# Side-chain changes in a minibinder against an Aliivibrio fischeri deaminase

The binder covers a largely hydrophobic surface on the uncharacterized deaminase in the luxG 3' region of Aliivibrio fischeri. Here a target helix runs beside a strand, presenting aromatic and aliphatic side chains bordered by arginines. The 68-residue starting design lays its first and third helices across this patch.

Target sequence: MISKWAKRFFQMAELVGSWSKDPSTQVGAVITKHNRIVSVGFNGYPHGVSDSADTDEREIKYLKTLHAEENAILFAKRDLEGCDIWVTHFPCPNCAAKIIQTGISKVYCPEQTEDFLSRWGEKIQVSQDMFSQAGVEVTWLPLDILK

Starting binder: PTPAERAENARARRNIRSNIDLLAKIFELSPAELRAAYEYLETIDLSAMVLGQASIIIDAVNRLLDAR

Co-folded model of the target and the binder:
């Protein structure tokens, strides 16, 4: 059974993702501890960098874009040991490494669609392997209960 | 503050309030709690702040959760 807090923090992660100006995919992340919000992040260009992402070529946009998890970690500006992170999309290996290195101990992610898994399955497996080795717990949230 | 800065601050305040309304549904805030969040927002001098809108929204929600 999914907890009331899990629905709340995931719905907040979706809200945070809606703040993203990315023309393709809006991703949100929320970091919590003891059921309080520690930080949030959405994918986008760094502060002060022109946010005209719809005019940049795809390759340049990807080079400039911070992931939601990266922004949440950077925005926290505090120790994240033992925190939870709630994400709308499962972390890529680069973000998984940062989650591990900060001491975040639990990742909550909705069950991913078949389309997402077909594009990202190999990278997702790398992230899962790293989380497992580092002792970071991954909890998959059932899609039908979150809505 | 310039007229442009005042307009920007007004837009920011409206955006923060809109997000608080959505969060009130997510966290099931009572009418009294929602009113307290609005009152907290009115205490914030946006023209003097470096903090982003996200920080203000997070602080408003956490203050209410801590008060329960």
């Amino acid at each position: 059974m999914i907890s009331k807090w899990a629905k709340r923090f995931f719905q907040m992660a979706e809200l945070v993702g809606s703040w993203s100006k990315d023309p393709s995919t809006q991703v949100g992340a929320v970091i919590t501890k003891h059921n309080r919000i520690v930080s949030v992040g959405f994918n986008g260009y760094p502060h002060g960098v022109s946010d005209s992402a719809d005019t940049d070529e795809r390759e340049i946009k990807y080079l400039k874009t911070l992931h939601a998890e990266e922004n949440a970690i950077l925005f926290a500006k505090r120790d994240l040991e033992g925190c939870d992170i709630w994400v709308t999309h499962f972390p890529c290996p680069n973000c998984a490494a940062k989650i591990i290195q900060t001491g975040i101990s639990k990742v909550y992610c909705p069950e991913q669609t078949e389309d997402f898994l077909s594009r990202w399955g190999e990278k997702i497996q790398v992230s899962q392997d790293m989380f497992s080795q580092a002792g970071v717990e991954v909890t998959w949230l059932p899609l039908d209960i979150l809505k | 503050p310039t007229p442009a800065e005042r307009a920007e601050n007004a837009r920011a305040r409206r955006n923060i309030r809109s997000n608080i309304d959505l969060l009130a549904k997510i966290f099931e805030l009572s009418p009294a709690e929602l009113r307290a969040a609005y009152e907290y927002l009115e205490t914030i001098d946006l023209s003097a702040m470096v903090l982003g809108q996200a920080s203000i929204i997070i602080d408003a929600v956490n203050r209410l959760l801590d008060a329960r």

All structures and effects on binding are computed estimates, and none has been tested by experiment. Each step is compared with the baseline, the best design so far. Changes are always to the binder, and target residues are identified as such.

## 1. I26H+S55R

I26H+S55R makes the design far less likely to bind, by the model. In the baseline, I26 lies against target R8 and Q11, while S55 grazes target F75. The variant has no reliable pose. A polar ring may pack poorly at position 26, or arginine may crowd position 55. Neither change is kept.

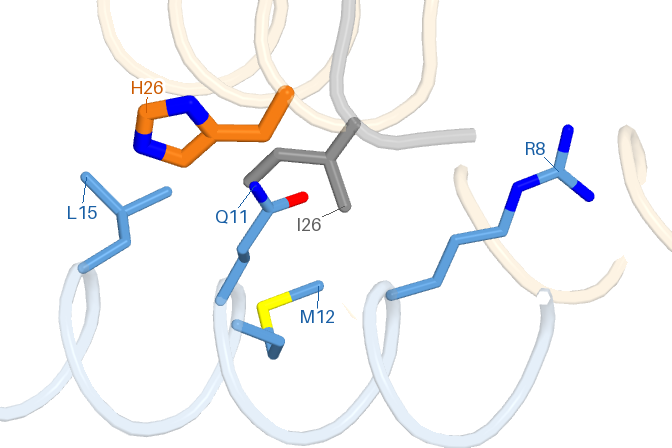
I26H, with the old side chain in gray, the new one in orange, and target R8, Q11, M12 and L15 in blue. Throughout, dashed lines are the polar contacts of just the one model drawn; some don't hold up in repeat predictions, and the text doesn't count them.

## 2. F27D+A54F+L65G

With F27D+A54F+L65G, predicted binding becomes far less likely, and the baseline stands. F27 normally nestles among target W5, R8, F9 and M12, L65 meets target W5 and R36, and A54 brushes target W19, V40 and F75. The model cannot place the variant with confidence. Aspartate puts charge in a hydrophobic site and glycine tends to destabilize helices, so either could contribute, as could added bulk at position 54.

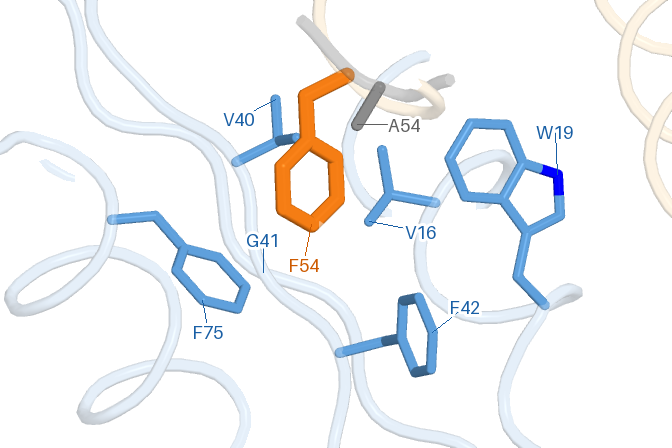
A54F beside target W19, V40, F42 and F75.

## 3. F27V+E28D

The model rates F27V+E28D far less likely to bind, and the pair is discarded. No dependable pose emerges. Valine is hydrophobic but probably too small to fill the space around the F27 ring. Aspartate keeps the charge of E28 but may be too short for its salt bridge with target R8.

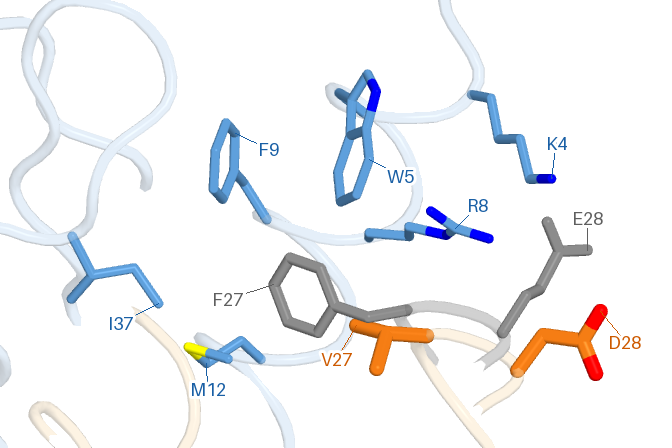
F27V+E28D near target W5, R8, F9 and M12.

## 4. F27E+S55M

F27E+S55M sharply lowers the modeled likelihood of binding and is dropped. The pose is uncertain, so whether M55 reaches target F75 is unknown. As in step 2, a plausible cause is a carboxylate in place of the ring that meets target W5, F9 and M12.

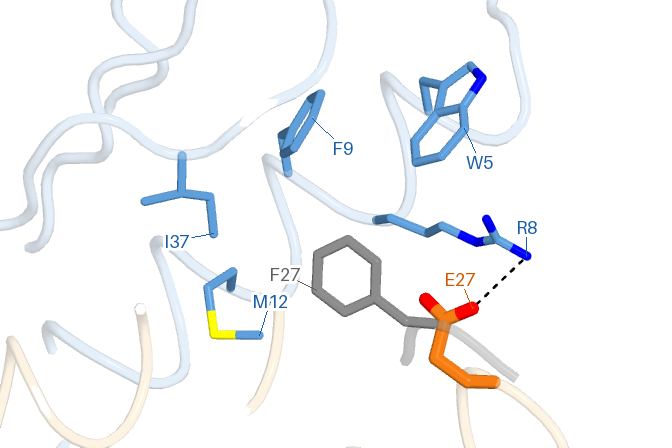
F27E among target W5, R8, F9, M12 and I37.

## 5. S55W+D66Q

The S55W+D66Q variant is less likely to bind, by the model, and is set aside. W55 rests on target F75, which serine only skims. Q66 still touches target R36 but cannot form the salt bridge that D66 makes, and V61 loses contact with target I37. These losses may outweigh the new aromatic packing.

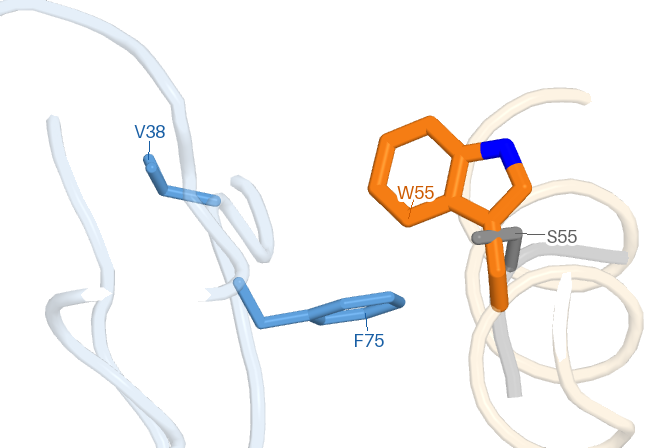
S55W next to target V38 and F75.

## 6. N19M+I56L

N19M+I56L leaves the predicted chance of binding about the same. M19 gives up the hydrogen bond from N19 to target W19, but stays against that ring and reaches target M12 and L15. Position 56 has no lasting contact in either design. The pose shifts, pairing E8 with target K21 while L23, I26 and F27 lose some packing. Gains and losses may cancel, and the starting design remains the baseline.

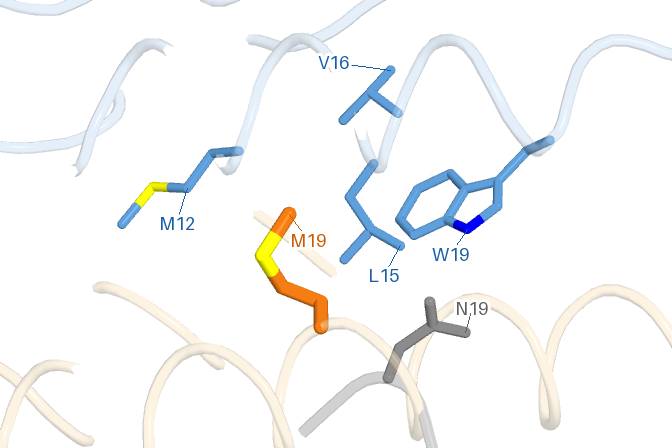
N19M facing target M12, L15, V16 and W19.

## 7. F27Y+M49S+A60H

With F27Y+M49S+A60H, the design is far more likely to bind, by the model, and becomes the baseline. The pose shifts. Y27 stays against target W5 but leaves target R8, F9 and M12 for target R36, and hydrogen bonds to the backbone of target N35 and I37. S49 gains contact with target H47, while H60 has no steady partner.

Elsewhere, E8 forms a salt bridge with target K21, and N15 meets target W19 as N19 loses its hydrogen bond there. Tyrosine plausibly suits this site by offering both a ring for packing and a hydroxyl for exposed backbone, although its effect is not isolated.

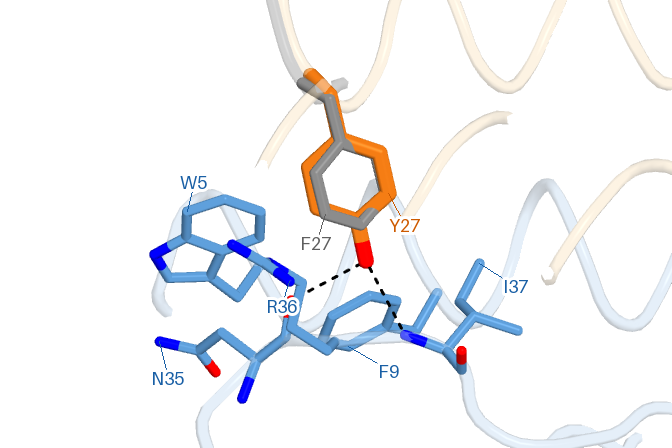
F27Y with target W5, F9, N35, R36 and I37, the old binder overlaid on the new pose.

## 8. L22M+A54M

Predicted binding is about as likely with L22M+A54M as without, so the baseline holds. M22 covers target Q11, M12 and L15, just as leucine does. M54 keeps the contact with target W19 and extends to target V40, with no evident net benefit.

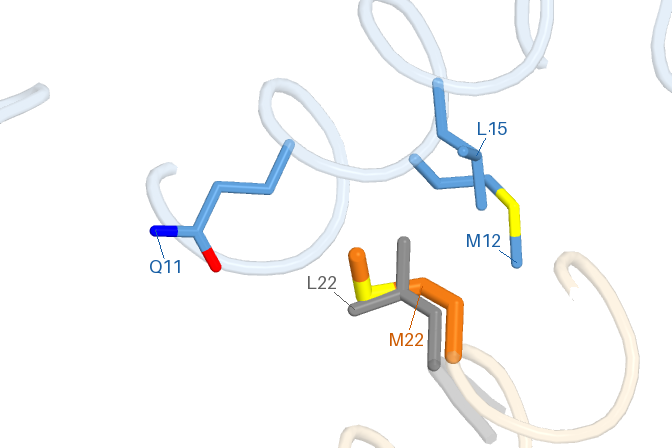
L22M against target Q11, M12 and L15.

## 9. I26Y+I58W+N62W

I26Y+I58W+N62W is far less likely to bind in the model and is rejected. In the baseline, I26 meets target R8 and M12, I58 meets target I37 and V40, and N62 hydrogen bonds to the backbone of target I37. The variant finds no convincing pose, perhaps because large rings overfill these closely fitted positions.

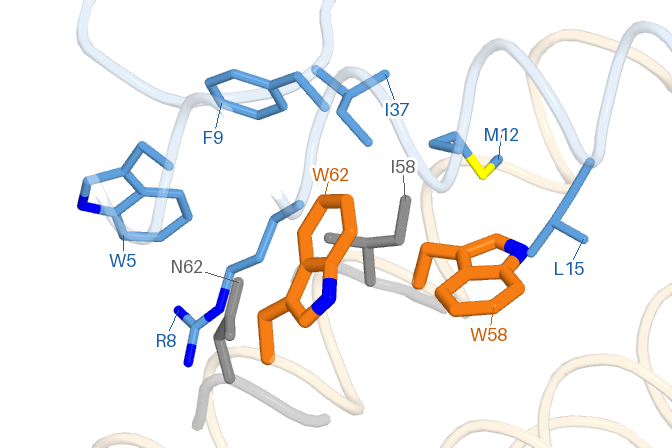
I58W+N62W with target W5, F9, M12 and I37, the old binder overlaid on the new pose.

## 10. I26D+A48S+N62V

The modeled chance of binding falls steeply with I26D+A48S+N62V, and the baseline is retained. The new contacts cannot be read reliably. Aspartate is probably a poor neighbor for target M12, and a valine side chain cannot hydrogen bond to the backbone of target I37. A48 only grazes target H47, making its replacement a less obvious cause.

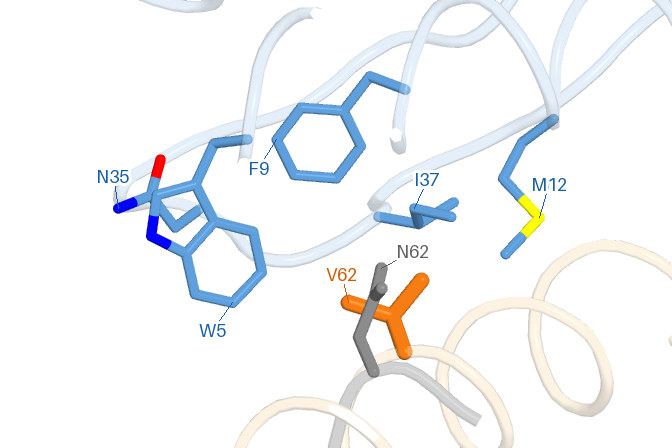
N62V with target W5, N35 and I37, the old binder overlaid on the new pose.

## 11. V50I+L65Y

V50I+L65Y makes little difference to the predicted likelihood of binding and is not adopted. I50 keeps the contacts with target W19 and F42, and Y65 lies on target R36 as leucine does. Y27 loses its hydrogen bond to target N35, which suggests that this bond is not essential.

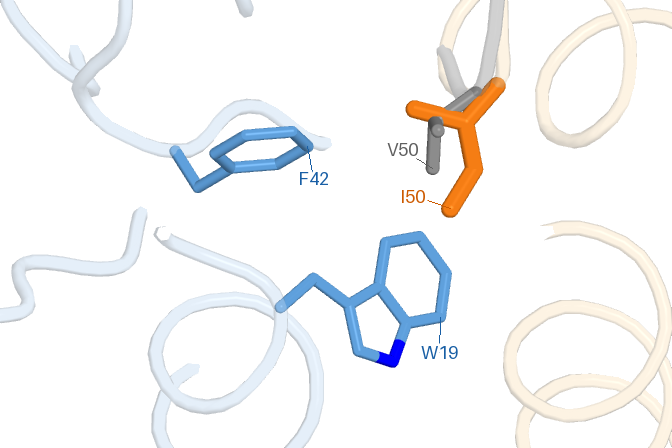
V50I beside target W19 and F42.

## 12. A12K+N19F

The model finds A12K+N19F more likely to bind, and both changes enter the baseline. Where N19 touches only target W19, F19 spans target M12, V16, W19 and V40. K12 just reaches target H47, whereas A12 has no steady contact, and S55 gains a hydrogen bond to the backbone of target F75.

The ring probably fills a hydrophobic hollow between the target's helix and strand, although K12 may also contribute. Methionine at position 19, tried on a different baseline in step 6, reaches neither target V16 nor target V40.

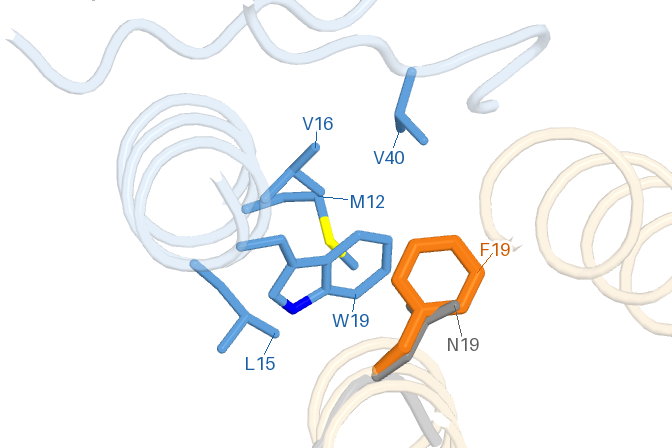
N19F among target M12, L15, V16, W19 and V40.

## 13. S18M+G52Y

S18M+G52Y is about as likely to bind as the baseline, by the model, and is not carried forward. M18 touches target L15, as serine does. Y52 lies more fully against target F75 than glycine does, but S55 loses its hydrogen bond to that residue, possibly an even trade.

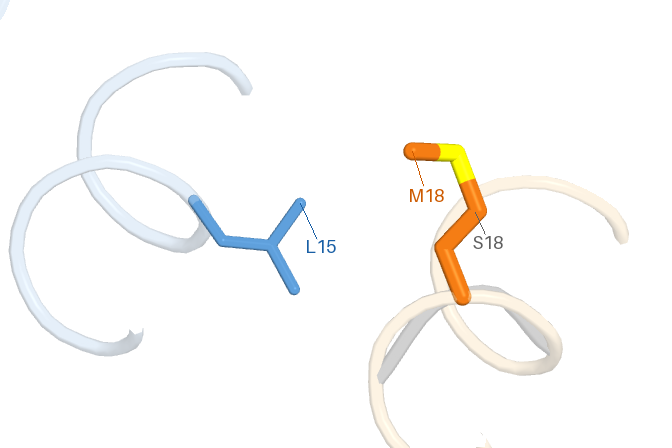
S18M next to target L15.

## 14. N15I+A48T+A54F

After N15I+A48T+A54F, the computed chance of binding is essentially unchanged, and the baseline stays. I15 remains on target W19, and T48 still only brushes target H47. F54 adds contact with target V40, while F19 loses target V16 and V50 loses target W19. The ring at position 54 appears to fit at its neighbors' expense.

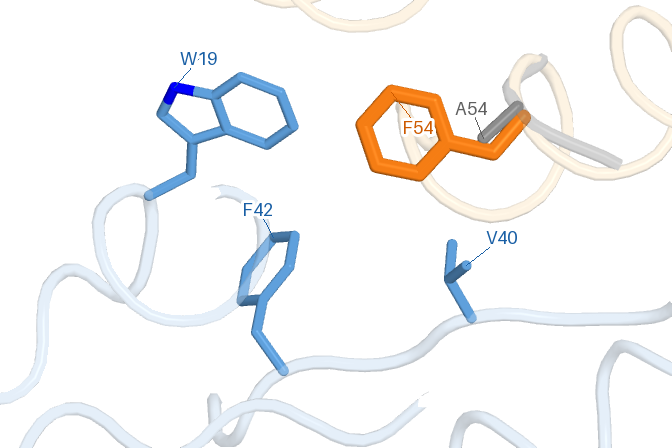
A54F facing target W19, V40 and F42.

## 15. N15I+L51V

The model judges N15I+L51V neither more nor less likely to bind, so it is not kept. I15 again rests on target W19. L51 reaches target V40, G41, F42, N71 and F75, whereas V51 retains only target F42 and F75. Leucine's broad reach seems to matter less than its appearance suggests.

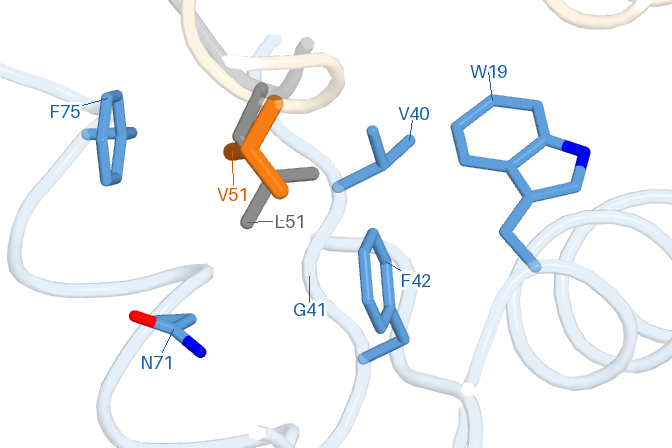
L51V with target V40, G41, F42, N71 and F75.

## 16. E8Y+L23Y

E8Y+L23Y makes binding less likely in the model and is discarded. Y8 exchanges the salt bridge with target K21 for a glancing contact with target H47. Y23 keeps the contact that leucine has with target M12 and adds target I37. Either the lost charge pair or a bulky, polar-tipped ring in a hydrophobic site could be responsible.

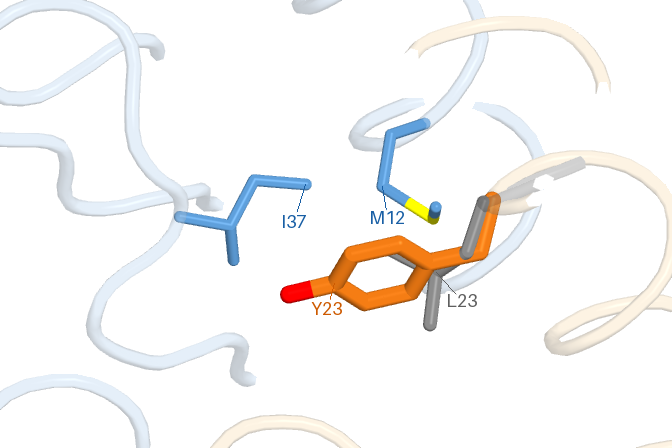
L23Y beside target M12 and I37.

## 17. R11L+L51S

With R11L+L51S, the predicted likelihood of binding holds roughly level, and the baseline stands. L11 loses the hydrogen bond from R11 to the backbone of target W19, but also removes a positive charge near target K21. S51 retains only target F75, so relief of repulsion may offset lost packing. The E8 salt bridge also disappears, which points tentatively to L23Y as the problem in step 16.

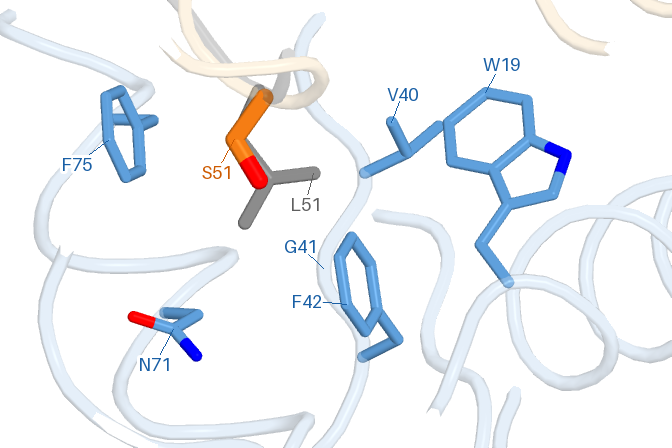
L51S near target V40, G41, F42, N71 and F75.

## 18. N15H+L34K

N15H+L34K is slightly more likely to bind, by the model, and becomes the baseline. H15 lies against target W19, as asparagine does. Position 34, on the second helix, has no steady target contact before or after. The contacts do not explain this small gain.

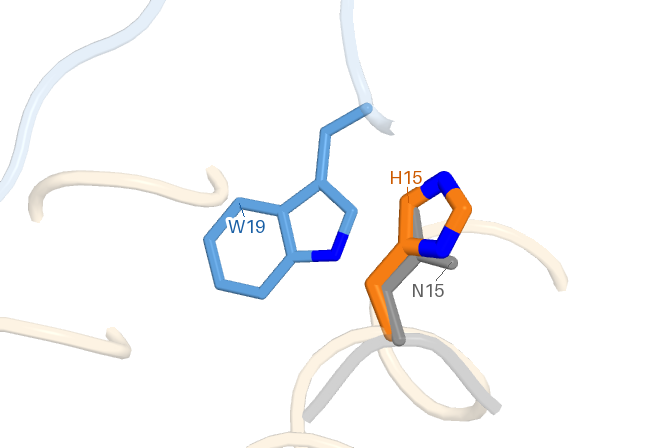
N15H against target W19.

## The final design

The best design overall is that of step 18, which carries A12K+N15H+N19F+F27Y+L34K+M49S+A60H. By the model, it is far more likely to bind than the starting design, and its interface is predicted with confidence.

Final binder: PTPAERAENARKRRHIRSFIDLLAKIYELSPAEKRAAYEYLETIDLSASVLGQASIIIDHVNRLLDAR

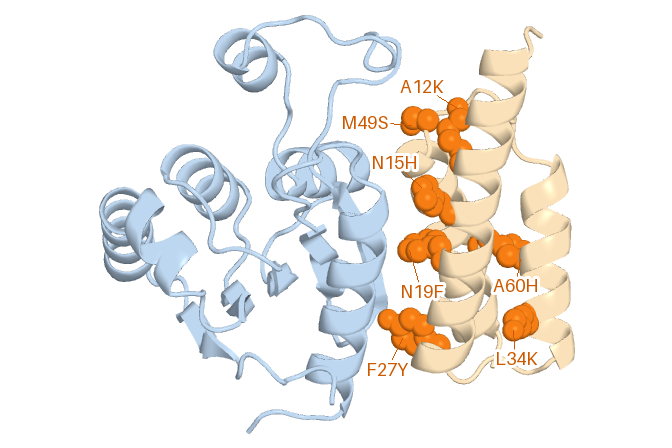
The final complex, with the target in pale blue, the binder in pale orange, and side chains that differ from the start as orange spheres.

## What the predictions favor

The predictions favor two aromatic anchors on the binder's first helix, though every change is assessed alongside others. Phenylalanine at position 19 suits the hydrophobic patch of target M12, V16, W19 and V40. Tyrosine at position 27 packs with target W5 and R36 and hydrogen bonds to the nearby target backbone.

Around these anchors, the favored designs keep aliphatic side chains at positions 22, 23, 26 and 58, covering target M12, L15, I37 and V40. They also retain N62 to hydrogen bond with the target strand, and acidic E28 and D66 to pair with target R8 and R36. Binder positions 15, 18, 50, 51, 52 and 54 tolerate the alternatives tried on later baselines, but extra packing there brings no clear benefit.

The predictions argue against acidic or small side chains at position 27, polar or aromatic ones at 26, large rings at 23, 58 and 62, and loss of the polar interactions at 62 and 66. They favor side chains sized to the hydrophobic center, with polar groups placed where the target offers a partner.